The target is a TIR domain-containing protein from Dikarya, and the sequence may cover just one domain of it.

Target sequence: MSAPKGPFRLVTVNTAPDRARRLIGRVVEALKDRYTIIHEANCETIEEVGPKVEALMPDVLVGIPVVLSPFSASMWTDEQAHLIHSIARGIKPDIKTHAIPEGLQVERGPDAIVDYLCEKVPPLLDA

Starting binder: NRKIERLIEKVLKRLEEAKKSGMLDRYFKPFSPEDQVYIVALFAVFREGAKDLNLTKEEVKEIAEEIKEKFRRRNQ

All structures here are computed rather than measured, as is every verdict on whether a swap strengthens, weakens or maintains binding.

## Candidate 1: S21A

What happens when the binder's Ser21, a first-helix residue with no steady target contact, becomes alanine?

Result: The candidate is predicted to bind worse than the starting design, which remains the template. Ala21 makes no steady contact either, and the binder's Ala50 newly meets target Leu68. These contacts don't explain the loss.

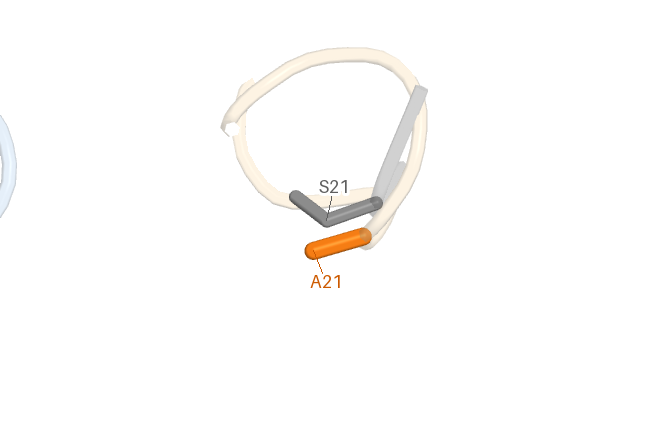
S21A, with no target residue near enough to draw; close-ups show old side chains in gray, new ones in orange and target residues in blue. The close-ups each come from a single predicted structure, whose polar contacts are dashed; the text goes by what most predictions agree on, which may be fewer bonds.

## Candidate 2: M23R and F31P

The binder's Met23, in helix 2, rests against target Glu47, while Phe31, in the following loop, lies on target Leu83 and Ser86. What do arginine and proline do in their places?

Result: The pair is expected to hurt badly and is dropped. The binder has no reliable modelled position on the target. Proline removes an aromatic ring and constrains the loop, but either swap could be responsible.

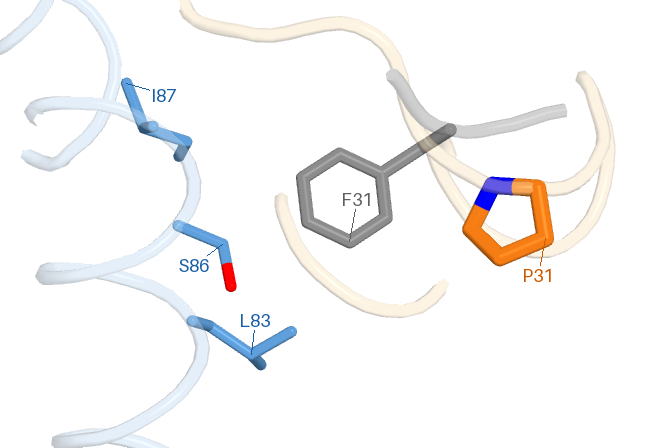
F31P, overlaid on the template's pose, with target Leu83, Ser86 and Ile87.

## Candidate 3: R26L

Arg26, in the binder's second helix, forms a salt bridge with target Glu54. How does leucine compare?

Result: It is predicted to bind far worse, so arginine stays. No dependable docking emerges. Leucine cannot pair with a carboxylate, and the missing charge may be what unsettles the complex.

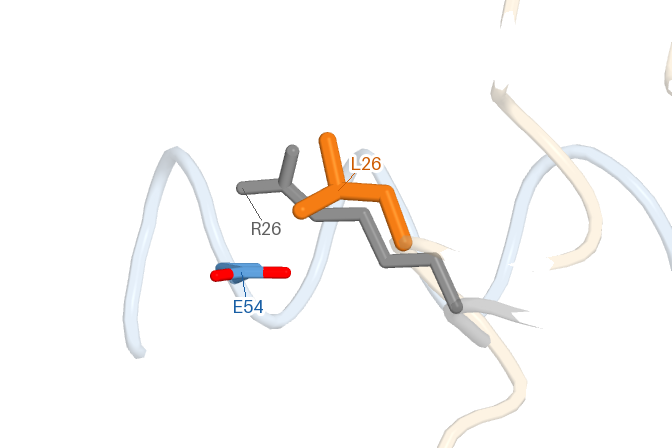
R26L beside target Glu54.

## Candidate 4: Y27I and R47Y

The binder's Tyr27, in helix 2, covers target Gly50, Pro51, Glu54 and Ile91 and hydrogen-bonds to Glu54. Its Arg47, in helix 3, touches target Thr15 and pairs with Glu44. What if they become isoleucine and tyrosine?

Result: Predicted binding falls sharply, and neither swap is kept. The binder's placement becomes uncertain. Losing a broad ring at 27 could do this, as could adding one at 47.

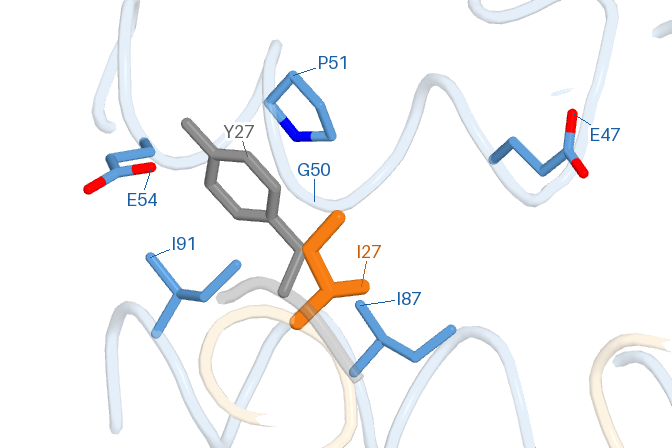
Y27I with target Glu47, Gly50, Pro51, Glu54, Ile87 and Ile91.

## Candidate 5: L42R and F46H

In the binder's third helix, Leu42 leans on target Gln80, and Phe46 spans target Ala73, Ser74, Met75 and Trp76. How does a more polar pair fare?

Result: This candidate is predicted to bind worse and is set aside. His46 touches target Met75 and hydrogen-bonds to Gln80. Arg42 forms a salt bridge with target Glu79, but the binder's Lys61 loses its own bridge to that residue. The new charge may simply displace an existing partner, though the two swaps can't be judged separately.

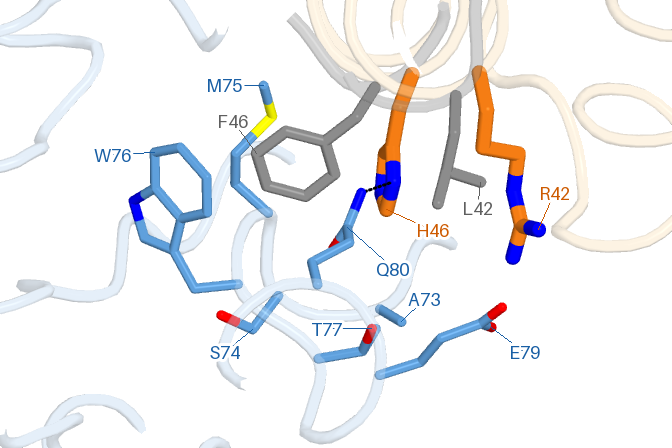
L42R and F46H with target residues Ala73 through Thr77, Glu79 and Gln80.

## Candidate 6: Y27F and L55Q

The binder's Tyr27 hydrogen-bonds to target Glu54 through its hydroxyl, and loop residue Leu55 makes a backbone-to-backbone hydrogen bond with target Ala73. What follows from phenylalanine at 27 and glutamine at 55?

Result: Together they are expected to hurt a great deal, leaving the template unchanged. The model cannot place the binder with confidence. Glutamine can make the same backbone bond as leucine, so any harm from it would probably be indirect, perhaps through the loop's shape.

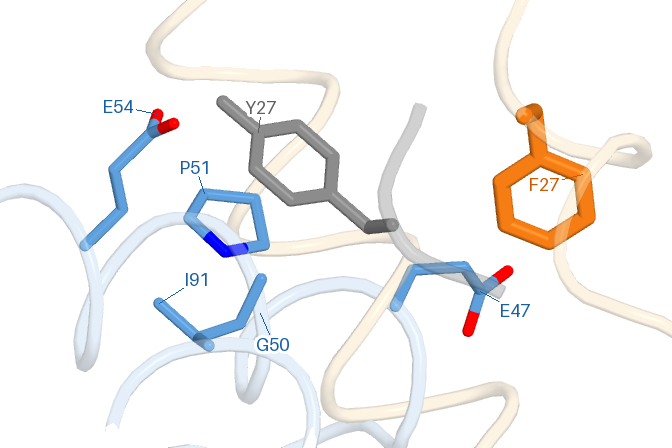
Y27F, overlaid on the template's pose, with target Glu47, Gly50, Pro51, Glu54 and Ile91.

## Candidate 7: F43Y

Phe43, in the binder's third helix, nestles among target Ile46, Trp76, Gln80, Leu83 and Ile84. What does adding a hydroxyl do?

Result: Tyrosine is predicted to bind far worse and is discarded. No trustworthy binding position is found. The pocket is largely hydrophobic, and probably offers the hydroxyl neither room nor a good partner.

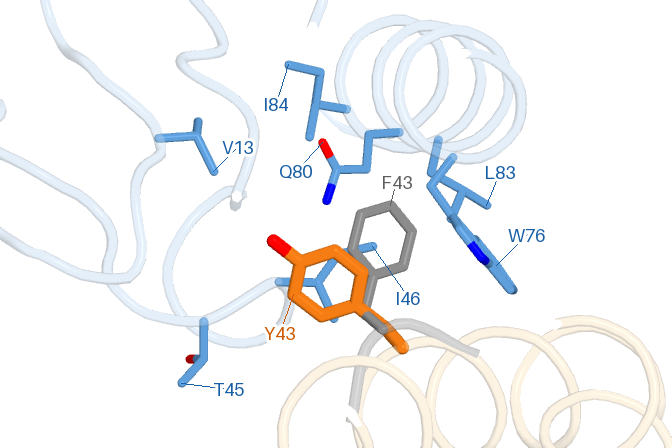
F43Y with target Val13, Thr45, Ile46, Trp76, Gln80, Leu83 and Ile84.

## Candidate 8: F31M

How does methionine compare with the binder's Phe31, the loop residue lying on target Leu83 and Ser86?

Result: The swap is expected to hurt severely, so Phe31 remains. The docking again turns uncertain. Methionine is hydrophobic but flexible, which suggests that this spot needs a flat, rigid ring. That would also fit the loss with proline in candidate 2.

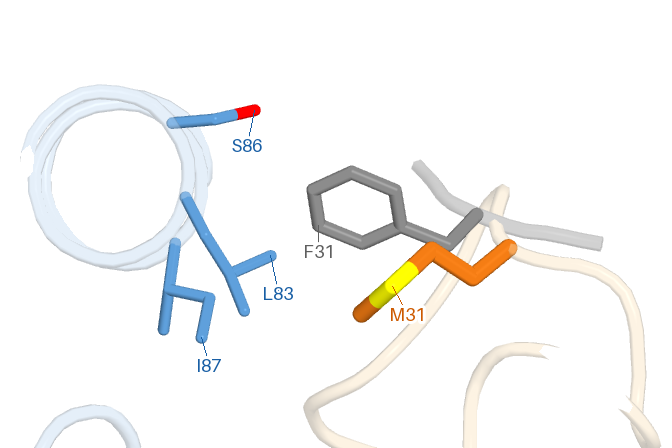
F31M with target Leu83, Ser86 and Ile87.

## Candidate 9: F43L

What if the binder's Phe43, in the pocket lined by target Ile46, Trp76, Gln80, Leu83 and Ile84, becomes the smaller leucine?

Result: The candidate is predicted to bind worse and is not adopted. Leu43 only grazes target Ile46, Glu47 and Met75, and the binder shifts. Its Lys29 takes over from Arg26 in pairing with target Glu54, and Pro30 reaches target Gly90. Its Tyr27 leaves target Gly50 and meets Glu47, which the binder's Met23 releases. Leucine seems too small to anchor the pocket, whereas tyrosine seemed too large or polar.

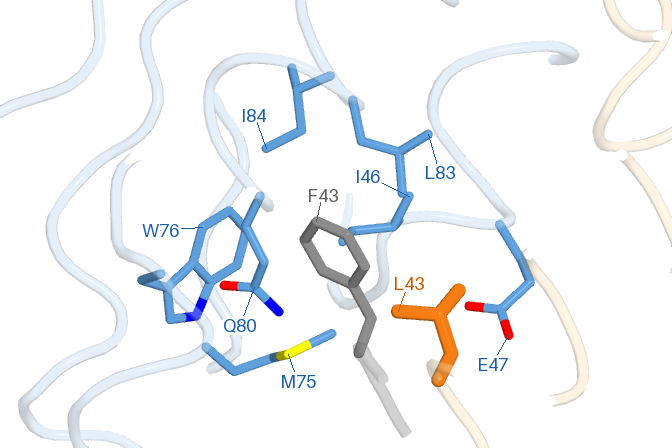
F43L with target Ile46, Glu47, Met75, Trp76, Gln80, Leu83 and Ile84.

## Candidate 10: Y27F

The binder's Tyr27 both covers the target's Gly50–Pro51 patch and hydrogen-bonds to Glu54. What does removing its hydroxyl do, with no other swap?

Result: Predicted binding is about the same, and the template keeps tyrosine. Phe27 loses the hydrogen bond but still covers target Gly50, Pro51, Glu54 and Ile91, so the ring appears to be what matters. Candidate 6's loss therefore points to L55Q, alone or in combination with Y27F.

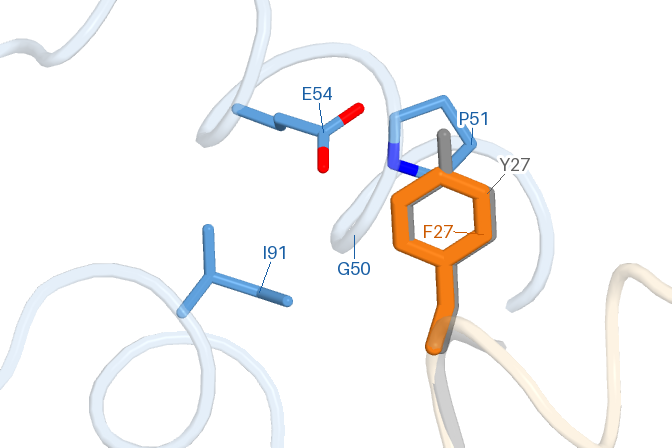
Y27F with target Gly50, Pro51, Glu54 and Ile91.

## Candidate 11: R26G

What happens if the binder's Arg26, the salt-bridge partner of target Glu54, becomes glycine?

Result: Glycine is predicted to bind much worse and goes no further. The binder finds no convincing position. Glycine can weaken a helix, but helix-friendly leucine fared similarly, so losing arginine's charged side chain is the likelier shared cause.

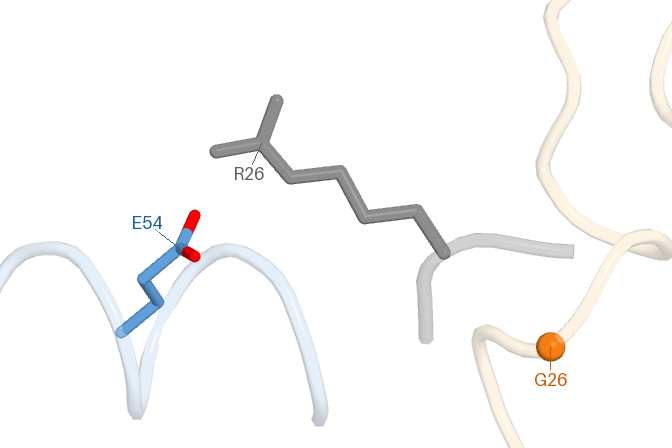
R26G, overlaid on the template's pose, with target Glu54.

## Candidate 12: K57R

Lys57, in the binder's fourth helix, touches target Ala73, Thr77 and Glu102, forming a salt bridge with the last. Does arginine behave differently?

Result: The swap is expected to make little difference, and lysine stays. Arg57 keeps the Thr77 contact and the Glu102 bridge but leaves Ala73, while the binder's Ala50 meets target Leu68. Either long, positive side chain seems to serve.

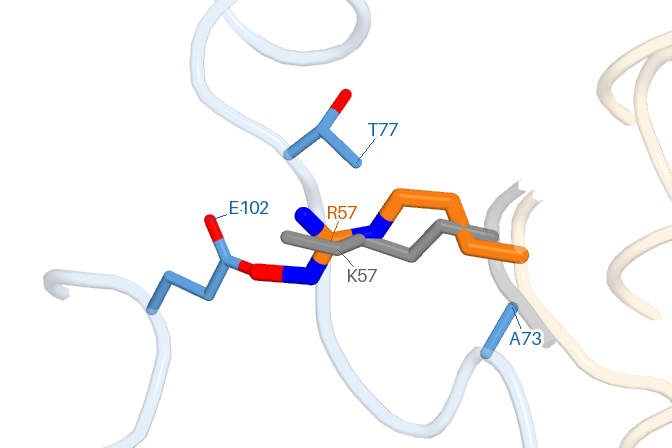
K57R with target Ala73, Thr77 and Glu102.

## Candidate 13: F28L

Phe28, in the loop after the binder's second helix, sits against target Ile46, Glu47 and Ile87. How does leucine fare there?

Result: It is predicted to bind far worse, and the template holds. Leu28 retains only the Ile87 contact. The larger ring probably bridges the two target helices in a way leucine cannot.

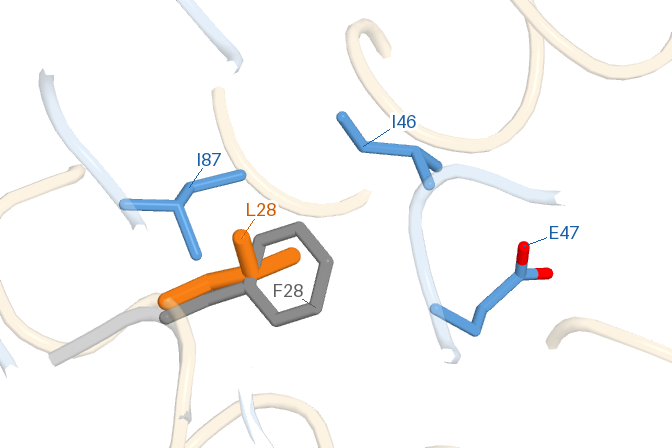
F28L with target Ile46, Glu47 and Ile87.

## Candidate 14: L42F

The binder's Leu42 rests on target Gln80. What does the bulkier phenylalanine do?

Result: This swap is expected to hurt and is left behind. Phe42 merely brushes target Glu79. The binder's Phe43 loses target Ile84, and its Lys57 gains target Met75 but gives up the Glu102 bridge. Extra bulk may disturb the neighboring contacts, and the longer arginine was also part of a losing candidate.

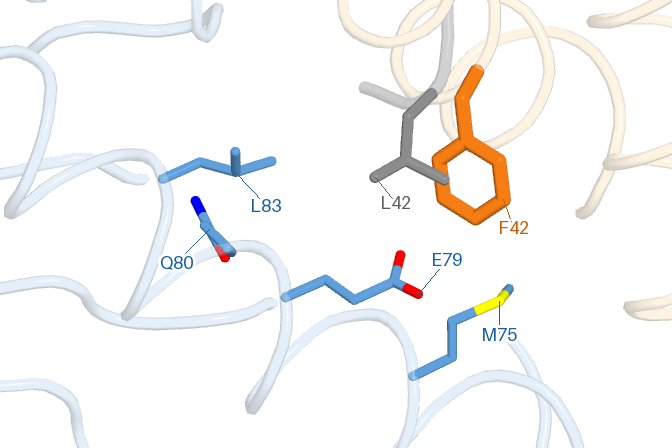
L42F with target Met75, Glu79, Gln80 and Leu83.

## Candidate 15: R47Q

The binder's Arg47 touches target Thr15 and forms a salt bridge with Glu44. What if it becomes neutral glutamine?

Result: The candidate is predicted to bind better and becomes the new template. Gln47 keeps the Thr15 contact without the bridge. The binder's Arg14 now lies against target Thr45 and Glu47, and its Ala50 reaches target Leu68. A smaller polar side chain may let the surfaces settle together, which would also fit bulky tyrosine's showing in candidate 4. The Ala50 contact is a weak explanation, since it also appeared in candidates with no predicted gain.

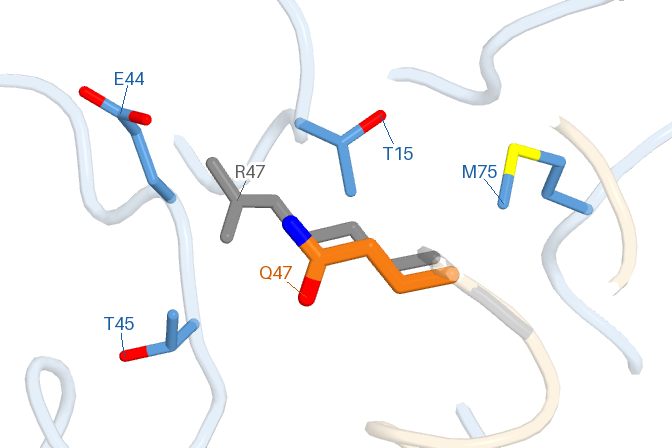
R47Q with target Thr15, Glu44, Thr45 and Met75.

## Candidate 16: Q36R and F46A

In the template's third helix, Gln36 has no steady target contact, and Phe46 now touches only target Met75. What do arginine and alanine bring?

Result: The pair is expected to help, and both swaps join R47Q in the template. Arg36 has no steady contact either, and Ala46 only skims target Met75 and Gln80. Elsewhere, the binder's Phe31 gains target Ile87 and its Asn54 gains target Phe71. Removing the ring may allow a closer fit, or arginine may complement the target's acidic surface from a distance. Neither swap was tried alone, so neither can claim the credit.

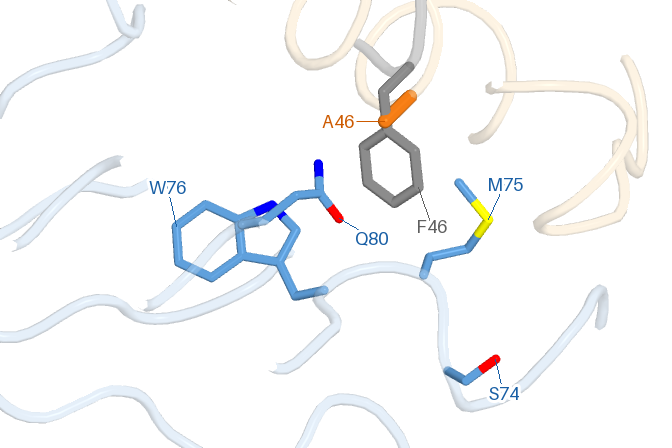
F46A with target Ser74, Met75, Trp76 and Gln80.

## Candidate 17: K51E

Lys51, in the binder's third helix, makes only glancing contact with target Leu68. What does reversing its charge do?

Result: Binding is predicted to stay about level, so the swap is not carried forward. Glu51 rests against Leu68, and the binder's Phe31 picks up target Ser86. With a nonpolar neighbor, the sign of the charge seems to matter little.

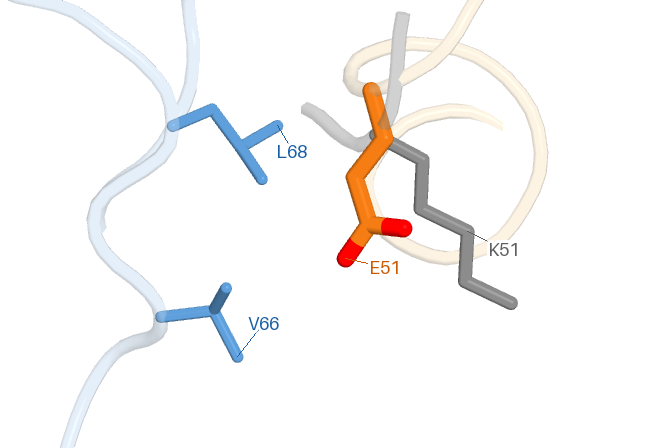
K51E with target Val66 and Leu68.

## Candidate 18: K29P and Q47R

The binder's loop residue Lys29 has no steady target contact, and its Gln47 touches target Thr15. What happens with proline at 29 and arginine back at 47?

Result: The candidate is predicted to bind worse, and both swaps are dropped. Pro29 meets target Gly90 and Ile91, the binder's Pro30 gains target Ser86 and Ile87, and its Phe31 gains Ser86. Arg47 touches target Thr15 and Met75 without regaining the Glu44 bridge. Candidate 15 makes arginine a plausible cause, though proline may contribute. Added contacts alone do not guarantee a better prediction.

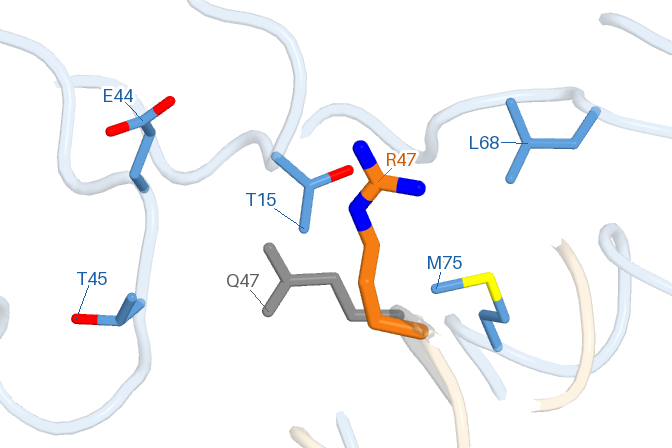
Q47R with target Thr15, Glu44, Thr45, Leu68 and Met75.

## The final design

Candidate 16 is the best overall. It carries Q36R, F46A and R47Q, has a confidently modelled interface, and is predicted to bind far better than the starting design.

Final binder: NRKIERLIEKVLKRLEEAKKSGMLDRYFKPFSPEDRVYIVALFAVAQEGAKDLNLTKEEVKEIAEEIKEKFRRRNQ

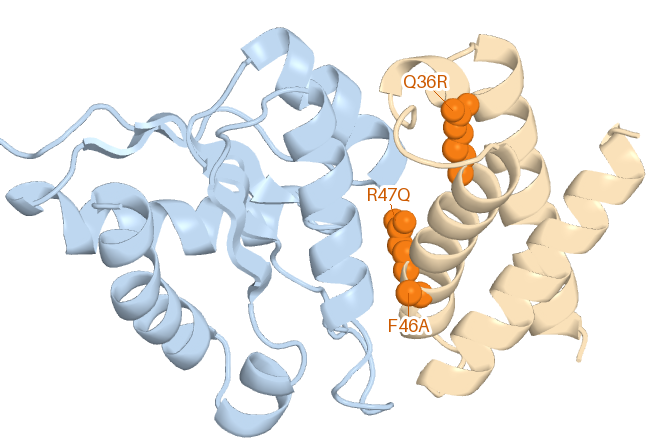
The final complex, with the target in pale blue, the binder in pale orange and side chains that differ from the start as orange spheres.

## What this target wants

The predictions favor a binder anchored by aromatic rings. Its Phe43 fills the pocket of target Ile46, Trp76, Gln80, Leu83 and Ile84, where both leucine and tyrosine fall short. Its Phe28 and Phe31 cover the surface around target Ile87 and Leu83, and the non-aromatic replacements tried are strongly disfavored. At binder position 27, either tyrosine or phenylalanine suits target Gly50 and Pro51.

Around these rings, the predictions favor keeping Arg26, although its bridge to target Glu54 is not a steady feature of the final model. The binder's Arg14 and Lys61 pair with target Glu47 and Glu79, and its Asn54 hydrogen-bonds to target Ser69, but none of the three was varied. Binder position 57 accepts lysine or arginine, and 51 accepts either charge.

Along the rest of helix 3, modest side chains are favored: leucine at 42, glutamine at 47, and alanine at 46, the last supported only alongside Arg36. The predictions argue against extra bulk at 42, against trimming away the anchoring rings and, more tentatively, against replacing Ser21 with alanine or Leu55 with glutamine.